# Shaping a minibinder against a polyketide cyclase family protein

The binder covers a stretch of β-sheet with exposed tryptophans and aliphatic side chains, bordered by charged residues, loops and a helix. This surface belongs to an Actinomycetes protein of the polyketide cyclase / dehydrase and lipid transport family.

Target sequence: MPKNLEATVDILAAPERVWQIVSDLSRMPEFSPMTRKMIPLGTPKAGTWTVNWNKDGWKVWPTSSRIVRFEPEREFAFRMNENGTTWSFTLEPIANGTRLTERRDVSAGVRWPVRKVIDTVLGGEPAFEENLLDGMKKTLAAIKAAAEAA

Starting binder, 85 residues: DDDDDDFEALLNNEILALAFRAQVALIRGNYEDAEELKREAYRRAQKRYKESGSASPEQREAMKEFIEIMKEVIEQVEKRRKAQQ

Nothing here comes from an experiment: the structures and all changes in binding are computed. Each step mutates the template, the best design so far, whose first and third helices face the target. Target residues are labelled as such; all others are the binder's.

## Step 1: L16V and I69E

What happens when we shorten Leu16 and put a charge at position 69?

Prediction: The variant is predicted to bind far worse, with no reliable placement on the target. In the template, Leu16 rests on target Pro62, and Ile69 on target Lys37 and Trp53. Valine may lack the reach, or glutamate may sit poorly against an aromatic ring.

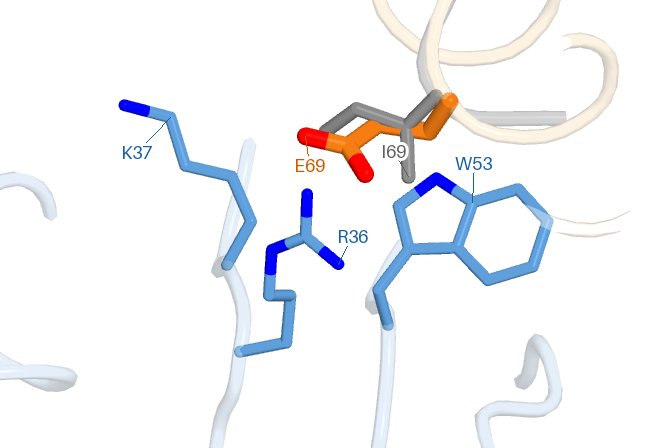
I69E, overlaid on the earlier pose, with target Arg36, Lys37 and Trp53 (old side chain gray, new orange, target blue). In every panel, a dashed line is a polar contact in that particular model; the text follows the consensus of the predictions, so the two can differ.

## Step 2: V24G and R80Y

How do glycine at 24 and tyrosine at 80 fare?

Prediction: The pair is predicted to be harmless, and the template stays. Gly24 gives up valine's contact with target Val117 and Val121, which therefore seems dispensable. Tyr80 lies against target Trp58, as arginine does.

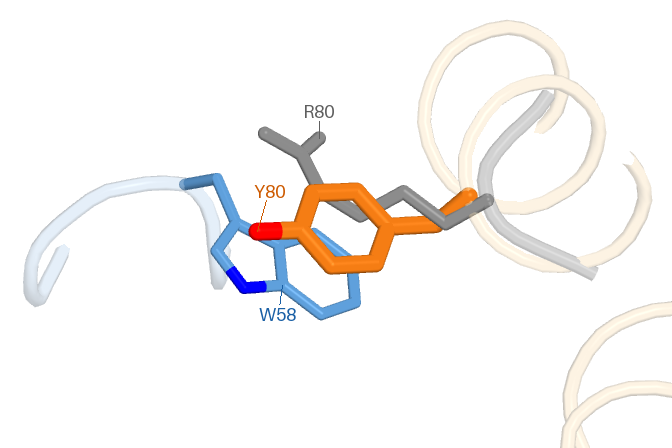
R80Y beside target Trp58.

## Step 3: D5R, N12R and I69V

What follows from adding arginines to helix 1 and trimming Ile69?

Prediction: Predicted affinity rises, and this becomes the template. Arg12 gains contact with target Trp49, while Arg5 has no lasting partner. Val69 still covers target Lys37 and Trp53, so a smaller hydrophobic group apparently suffices. Asp4 loses its salt bridge to target Arg66. No mutation can be credited alone.

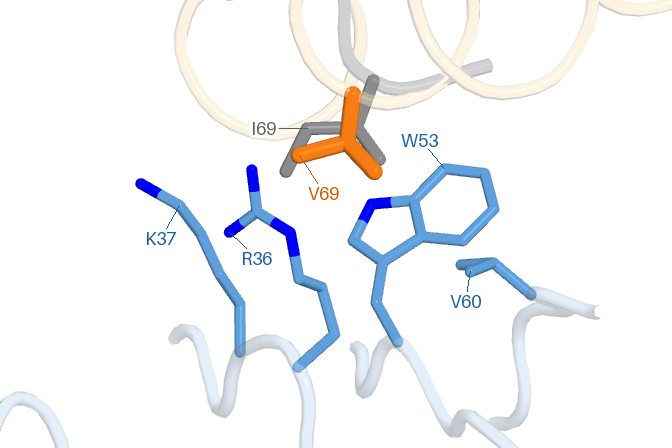
I69V among target Arg36, Lys37, Trp53 and Val60.

## Step 4: F20M and Q76F

Suppose we remove a ring at 20 and add one at 76?

Prediction: A large predicted loss follows. Phe20 touches target Val121, whereas Met20 meets target Trp61 and Val117. Phe76 leans on target Trp58, which glutamine only grazes. Arg12, Gln23 and Glu65 all lose contacts, suggesting a disturbance across the interface.

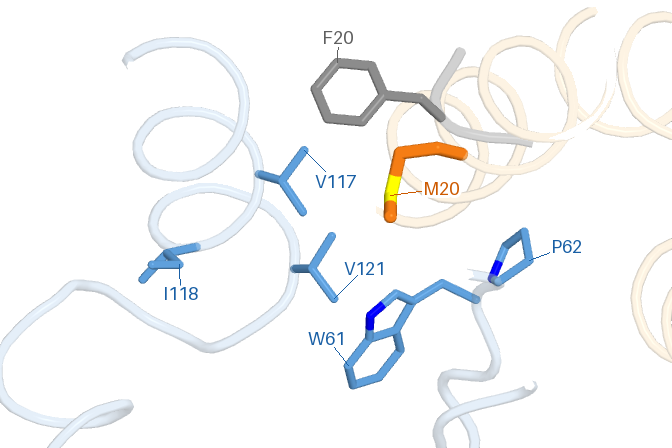
F20M with target Trp61, Val117 and Val121.

## Step 5: A19Y and E58Y

What does a new tyrosine on each contacting helix do?

Prediction: Predicted affinity holds about level, so neither is kept. Tyr19 adds target Trp53 to alanine's contact with target Pro62, and Tyr58 hydrogen-bonds to the backbone of target Gly42. Contacts lost by Arg12 and Leu16 may offset these additions.

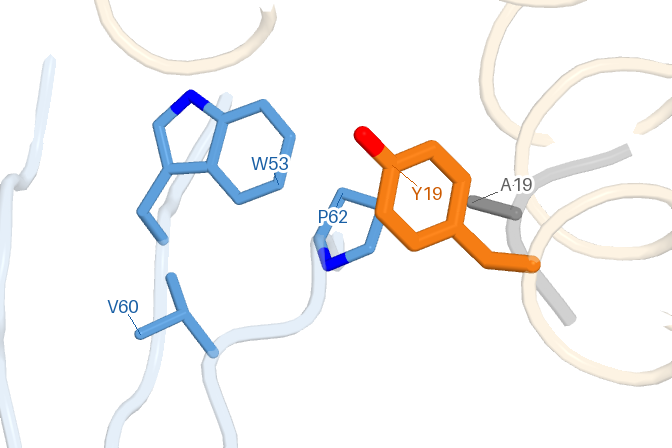
A19Y with target Trp53, Val60 and Pro62.

## Step 6: F66Y and Q76N

What if Phe66 gains a hydroxyl and Gln76 is shortened?

Prediction: The pair is predicted to be very harmful. Phe66 sits against target Val51, Trp53 and Pro62. Tyr66 keeps the backbone hydrogen bond to target Trp53 but trades target Pro62 for Ile39. Position 76 skims target Trp58 either way. Perhaps the hydroxyl is costly to bury in this nonpolar patch.

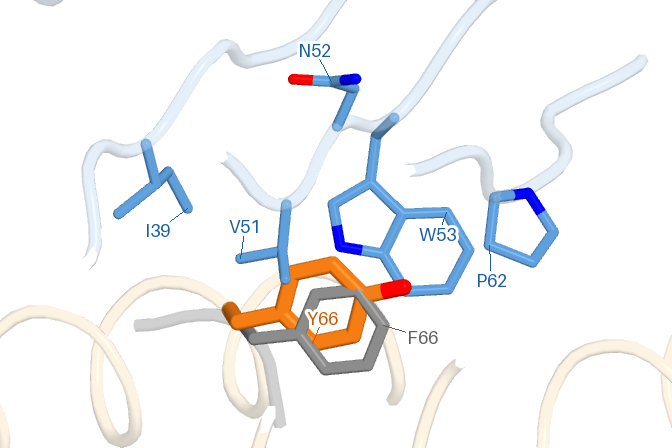
F66Y among target Ile39, Val51, Trp53 and Pro62.

## Step 7: V24I and F66L

And with leucine at 66, alongside isoleucine at 24?

Prediction: Predicted affinity falls steeply. Leu66 retains only target Trp53, without the backbone hydrogen bond, and Ile24 loses valine's contact with target Val121. Leucine probably cannot span the patch as a flat ring does, though Ile24 may share the blame.

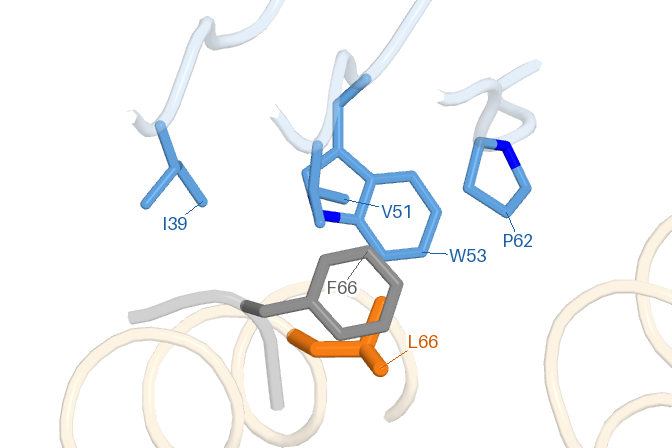
F66L with target Ile39, Val51, Trp53 and Pro62.

## Step 8: Q23R and V77Q

How does the target receive arginine at 23 and glutamine at 77?

Prediction: This design is predicted to bind worse. Arg23 and Gln77 gain hydrogen bonds to the target backbone, at Val121 and Val60 respectively. However, Arg23 leaves target Trp61 and lies near target Lys59, where repulsion between positive charges may outweigh those bonds.

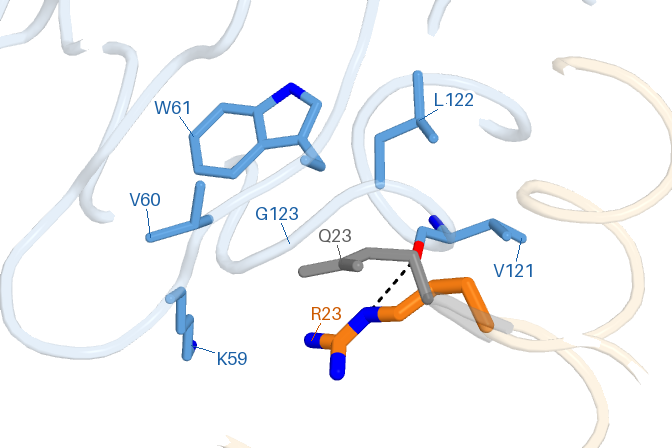
Q23R near target Lys59, Trp61 and Val121.

## Step 9: L11G, F20I and Q23M

What comes of changing these helix 1 positions together?

Prediction: The predicted loss is large, and no dependable binding arrangement emerges. In the template, Leu11 meets target Val51, Phe20 target Val121, and Gln23 target Trp61 and Val121. Glycine removes a side chain and may loosen the helix, but its effect cannot be separated from the others.

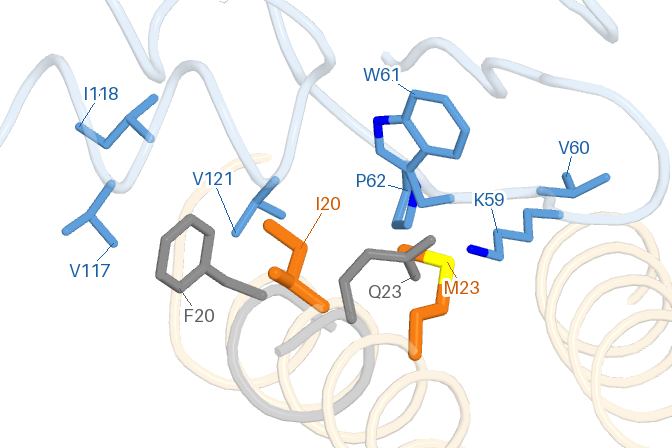
F20I and Q23M, overlaid on the earlier pose, with target Trp61, Val117 and Val121.

## Step 10: L11M, R12M and L16W

Where do methionines at 11 and 12 and tryptophan at 16 take us?

Prediction: The result is predicted to bind much worse. Position 11 moves from target Val51 to Leu41, while Met12 and Trp16 both reach target Val51. Phe66 loses that same residue, so the added bulk may crowd it out.

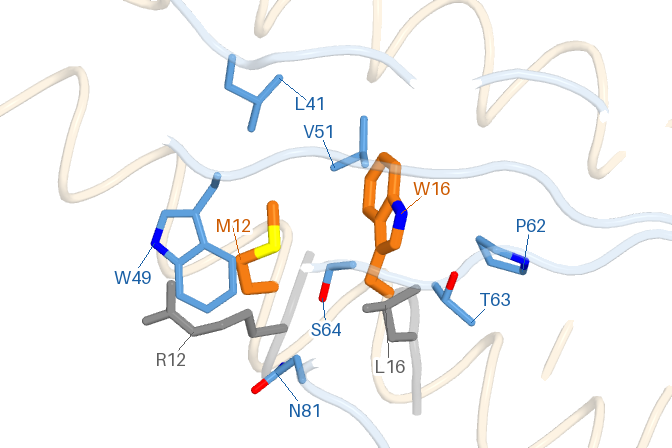
L16W and R12M with target Trp49, Val51, Pro62 and Thr63.

## Step 11: L11Y, V24Q and L26N

What if polar groups enter at 11, 24 and 26?

Prediction: Predicted affinity drops sharply. Tyr11 keeps leucine's partner, target Val51. Gln24 leaves target Val121 and only brushes target Val117, while position 26 remains marginal to target Trp58. These modest shifts do not explain so large a fall.

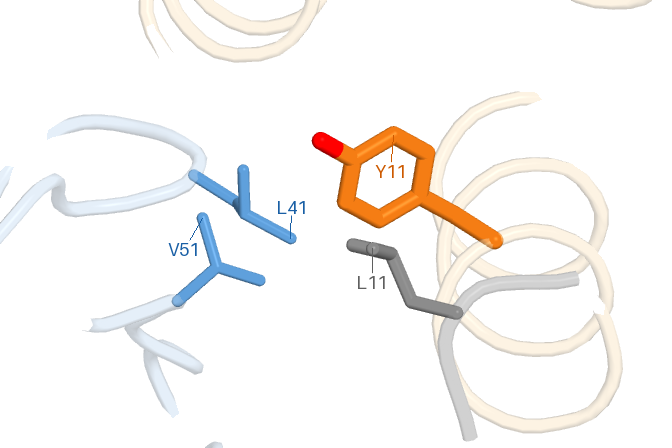
L11Y beside target Leu41 and Val51.

## Step 12: E8N and F66G

What should we expect from asparagine at 8 and glycine at 66?

Prediction: Together they are predicted to be severely harmful, leaving the binder's position uncertain. The template's Glu8 lies on target Leu41 and Trp49. The likelier cause, given the other mutations at 66, is removal of the ring covering target Val51, Trp53 and Pro62.

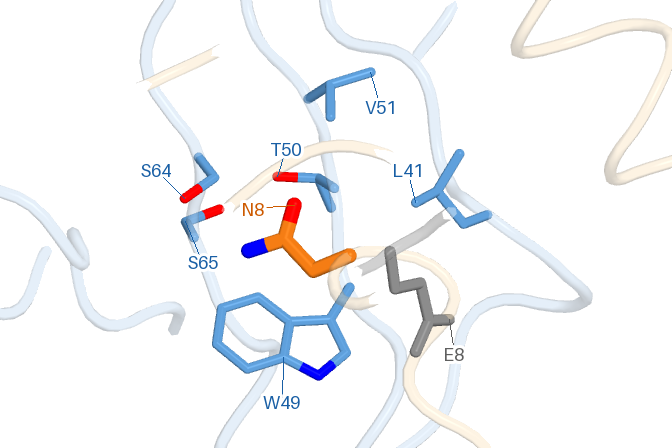
E8N, overlaid on the earlier pose, with target Leu41, Trp49 and Ser64.

## Step 13: E8V and A17P

How does helix 1 fare with valine at 8 and proline at 17?

Prediction: We get a predicted gain and a new template. Val8 keeps target Trp49 but not Leu41, and may suit the aromatic surface better than a charged glutamate. Position 17 makes no stable target contact before or after. Proline can bend a helix, which might explain Leu11 now reaching target Pro62 and Thr63. Either mutation could be responsible.

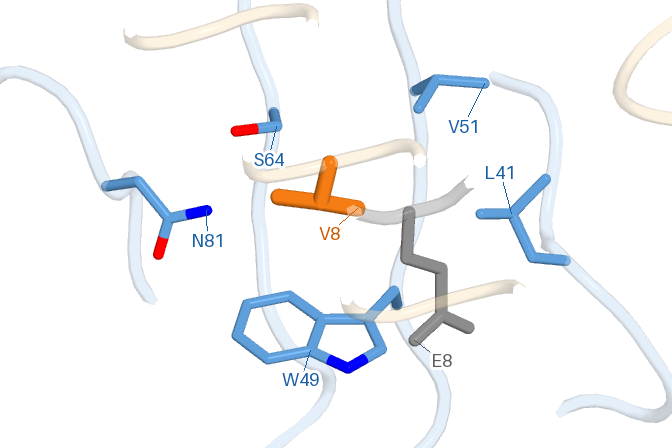
E8V with target Leu41, Trp49 and Val51.

## Step 14: R5A, L11T and R80Q

What happens with smaller side chains at 5, 11 and 80?

Prediction: The variant is predicted to bind about as well, and is not carried forward. Thr11 keeps target Pro62 but loses target Val51, Thr63 and Ser64; new contacts from Leu16 and Gln23 may compensate. Both replaced arginines make only glancing contact.

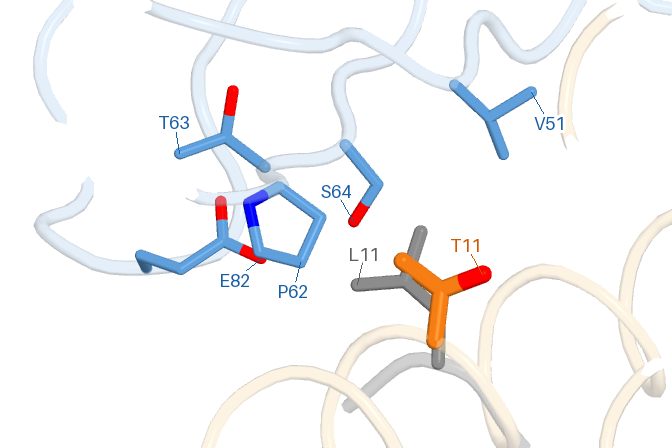
L11T with target Val51, Pro62, Thr63 and Ser64.

## Step 15: R5L, Q23Y and A62M

And if we offer more hydrophobic surface at 5, 23 and 62?

Prediction: Predicted affinity falls. Leu5 gains target Leu41 and Trp49, Tyr23 exchanges target Trp58 for a patch including Trp61 and Val121, and Met62 extends from target Leu41 to Ile39 and Val51. Meanwhile, Asp4 loses target Leu41 and Leu11 loses target Val51, suggesting competition for the same surface.

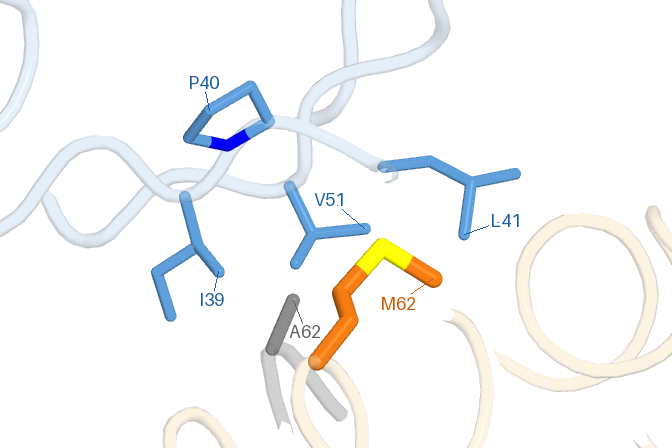
A62M among target Ile39, Pro40, Leu41 and Val51.

## Step 16: A19F and E40Q

What do phenylalanine at 19 and glutamine at 40 bring?

Prediction: They are predicted to be harmless but no real help, so the template stands. Like tyrosine earlier, Phe19 keeps target Pro62 and adds target Trp53. Position 40, on helix 2, has no lasting target contact in either form.

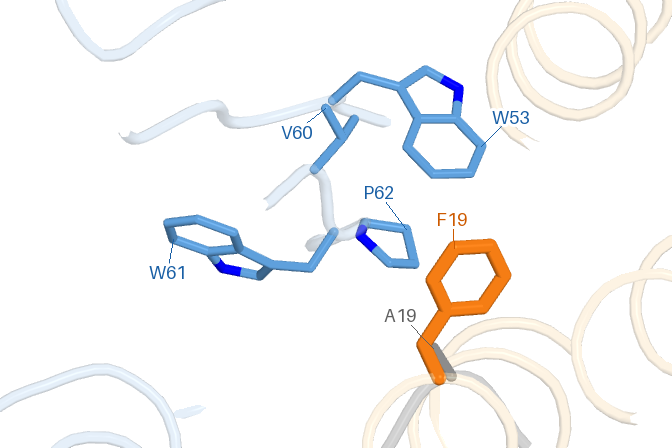
A19F with target Trp53, Val60, Trp61 and Pro62.

## What this target wants

The best design comes from step 13. It carries D5R, E8V, N12R, A17P and I69V, and is predicted to bind better than the start.

Final sequence: DDDDRDFVALLRNEILPLAFRAQVALIRGNYEDAEELKREAYRRAQKRYKESGSASPEQREAMKEFIEVMKEVIEQVEKRRKAQQ

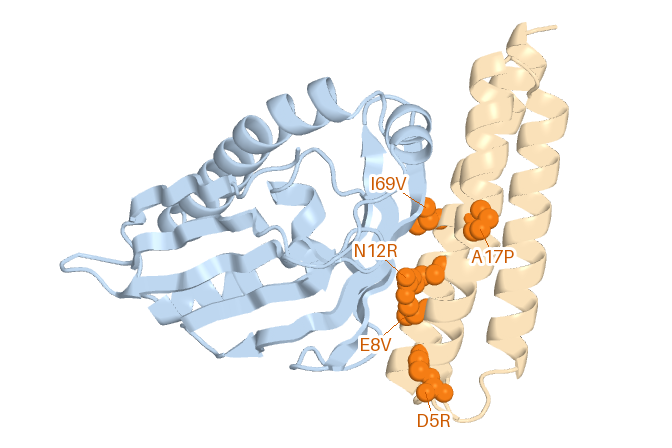
The final complex, with the target pale blue, the binder pale orange and side chains that differ from the start as orange spheres.

On helix 3, the predictions favor phenylalanine at 66, across target Val51, Trp53 and Pro62. Every replacement comes with a large predicted loss, although none is tested alone. The favored design also sets nonpolar Val69 and Met70 against target Trp53, with Glu65 and Glu72 forming salt bridges to target Lys37 and Arg36.

On helix 1, they favor moderately sized hydrophobic residues along the sheet: Val8 on target Trp49, and Leu11 and Leu16 around target Pro62, with threonine tolerated at 11. They also favor keeping Phe20 against the target helix.

Aromatic rings at 19 and the mutations tried at 80 appear to matter little. The combined mutations argue against a negative charge at 69, a positive charge near target Lys59, and bulk that displaces neighbors. On this surface, extra contacts do not by themselves raise predicted affinity.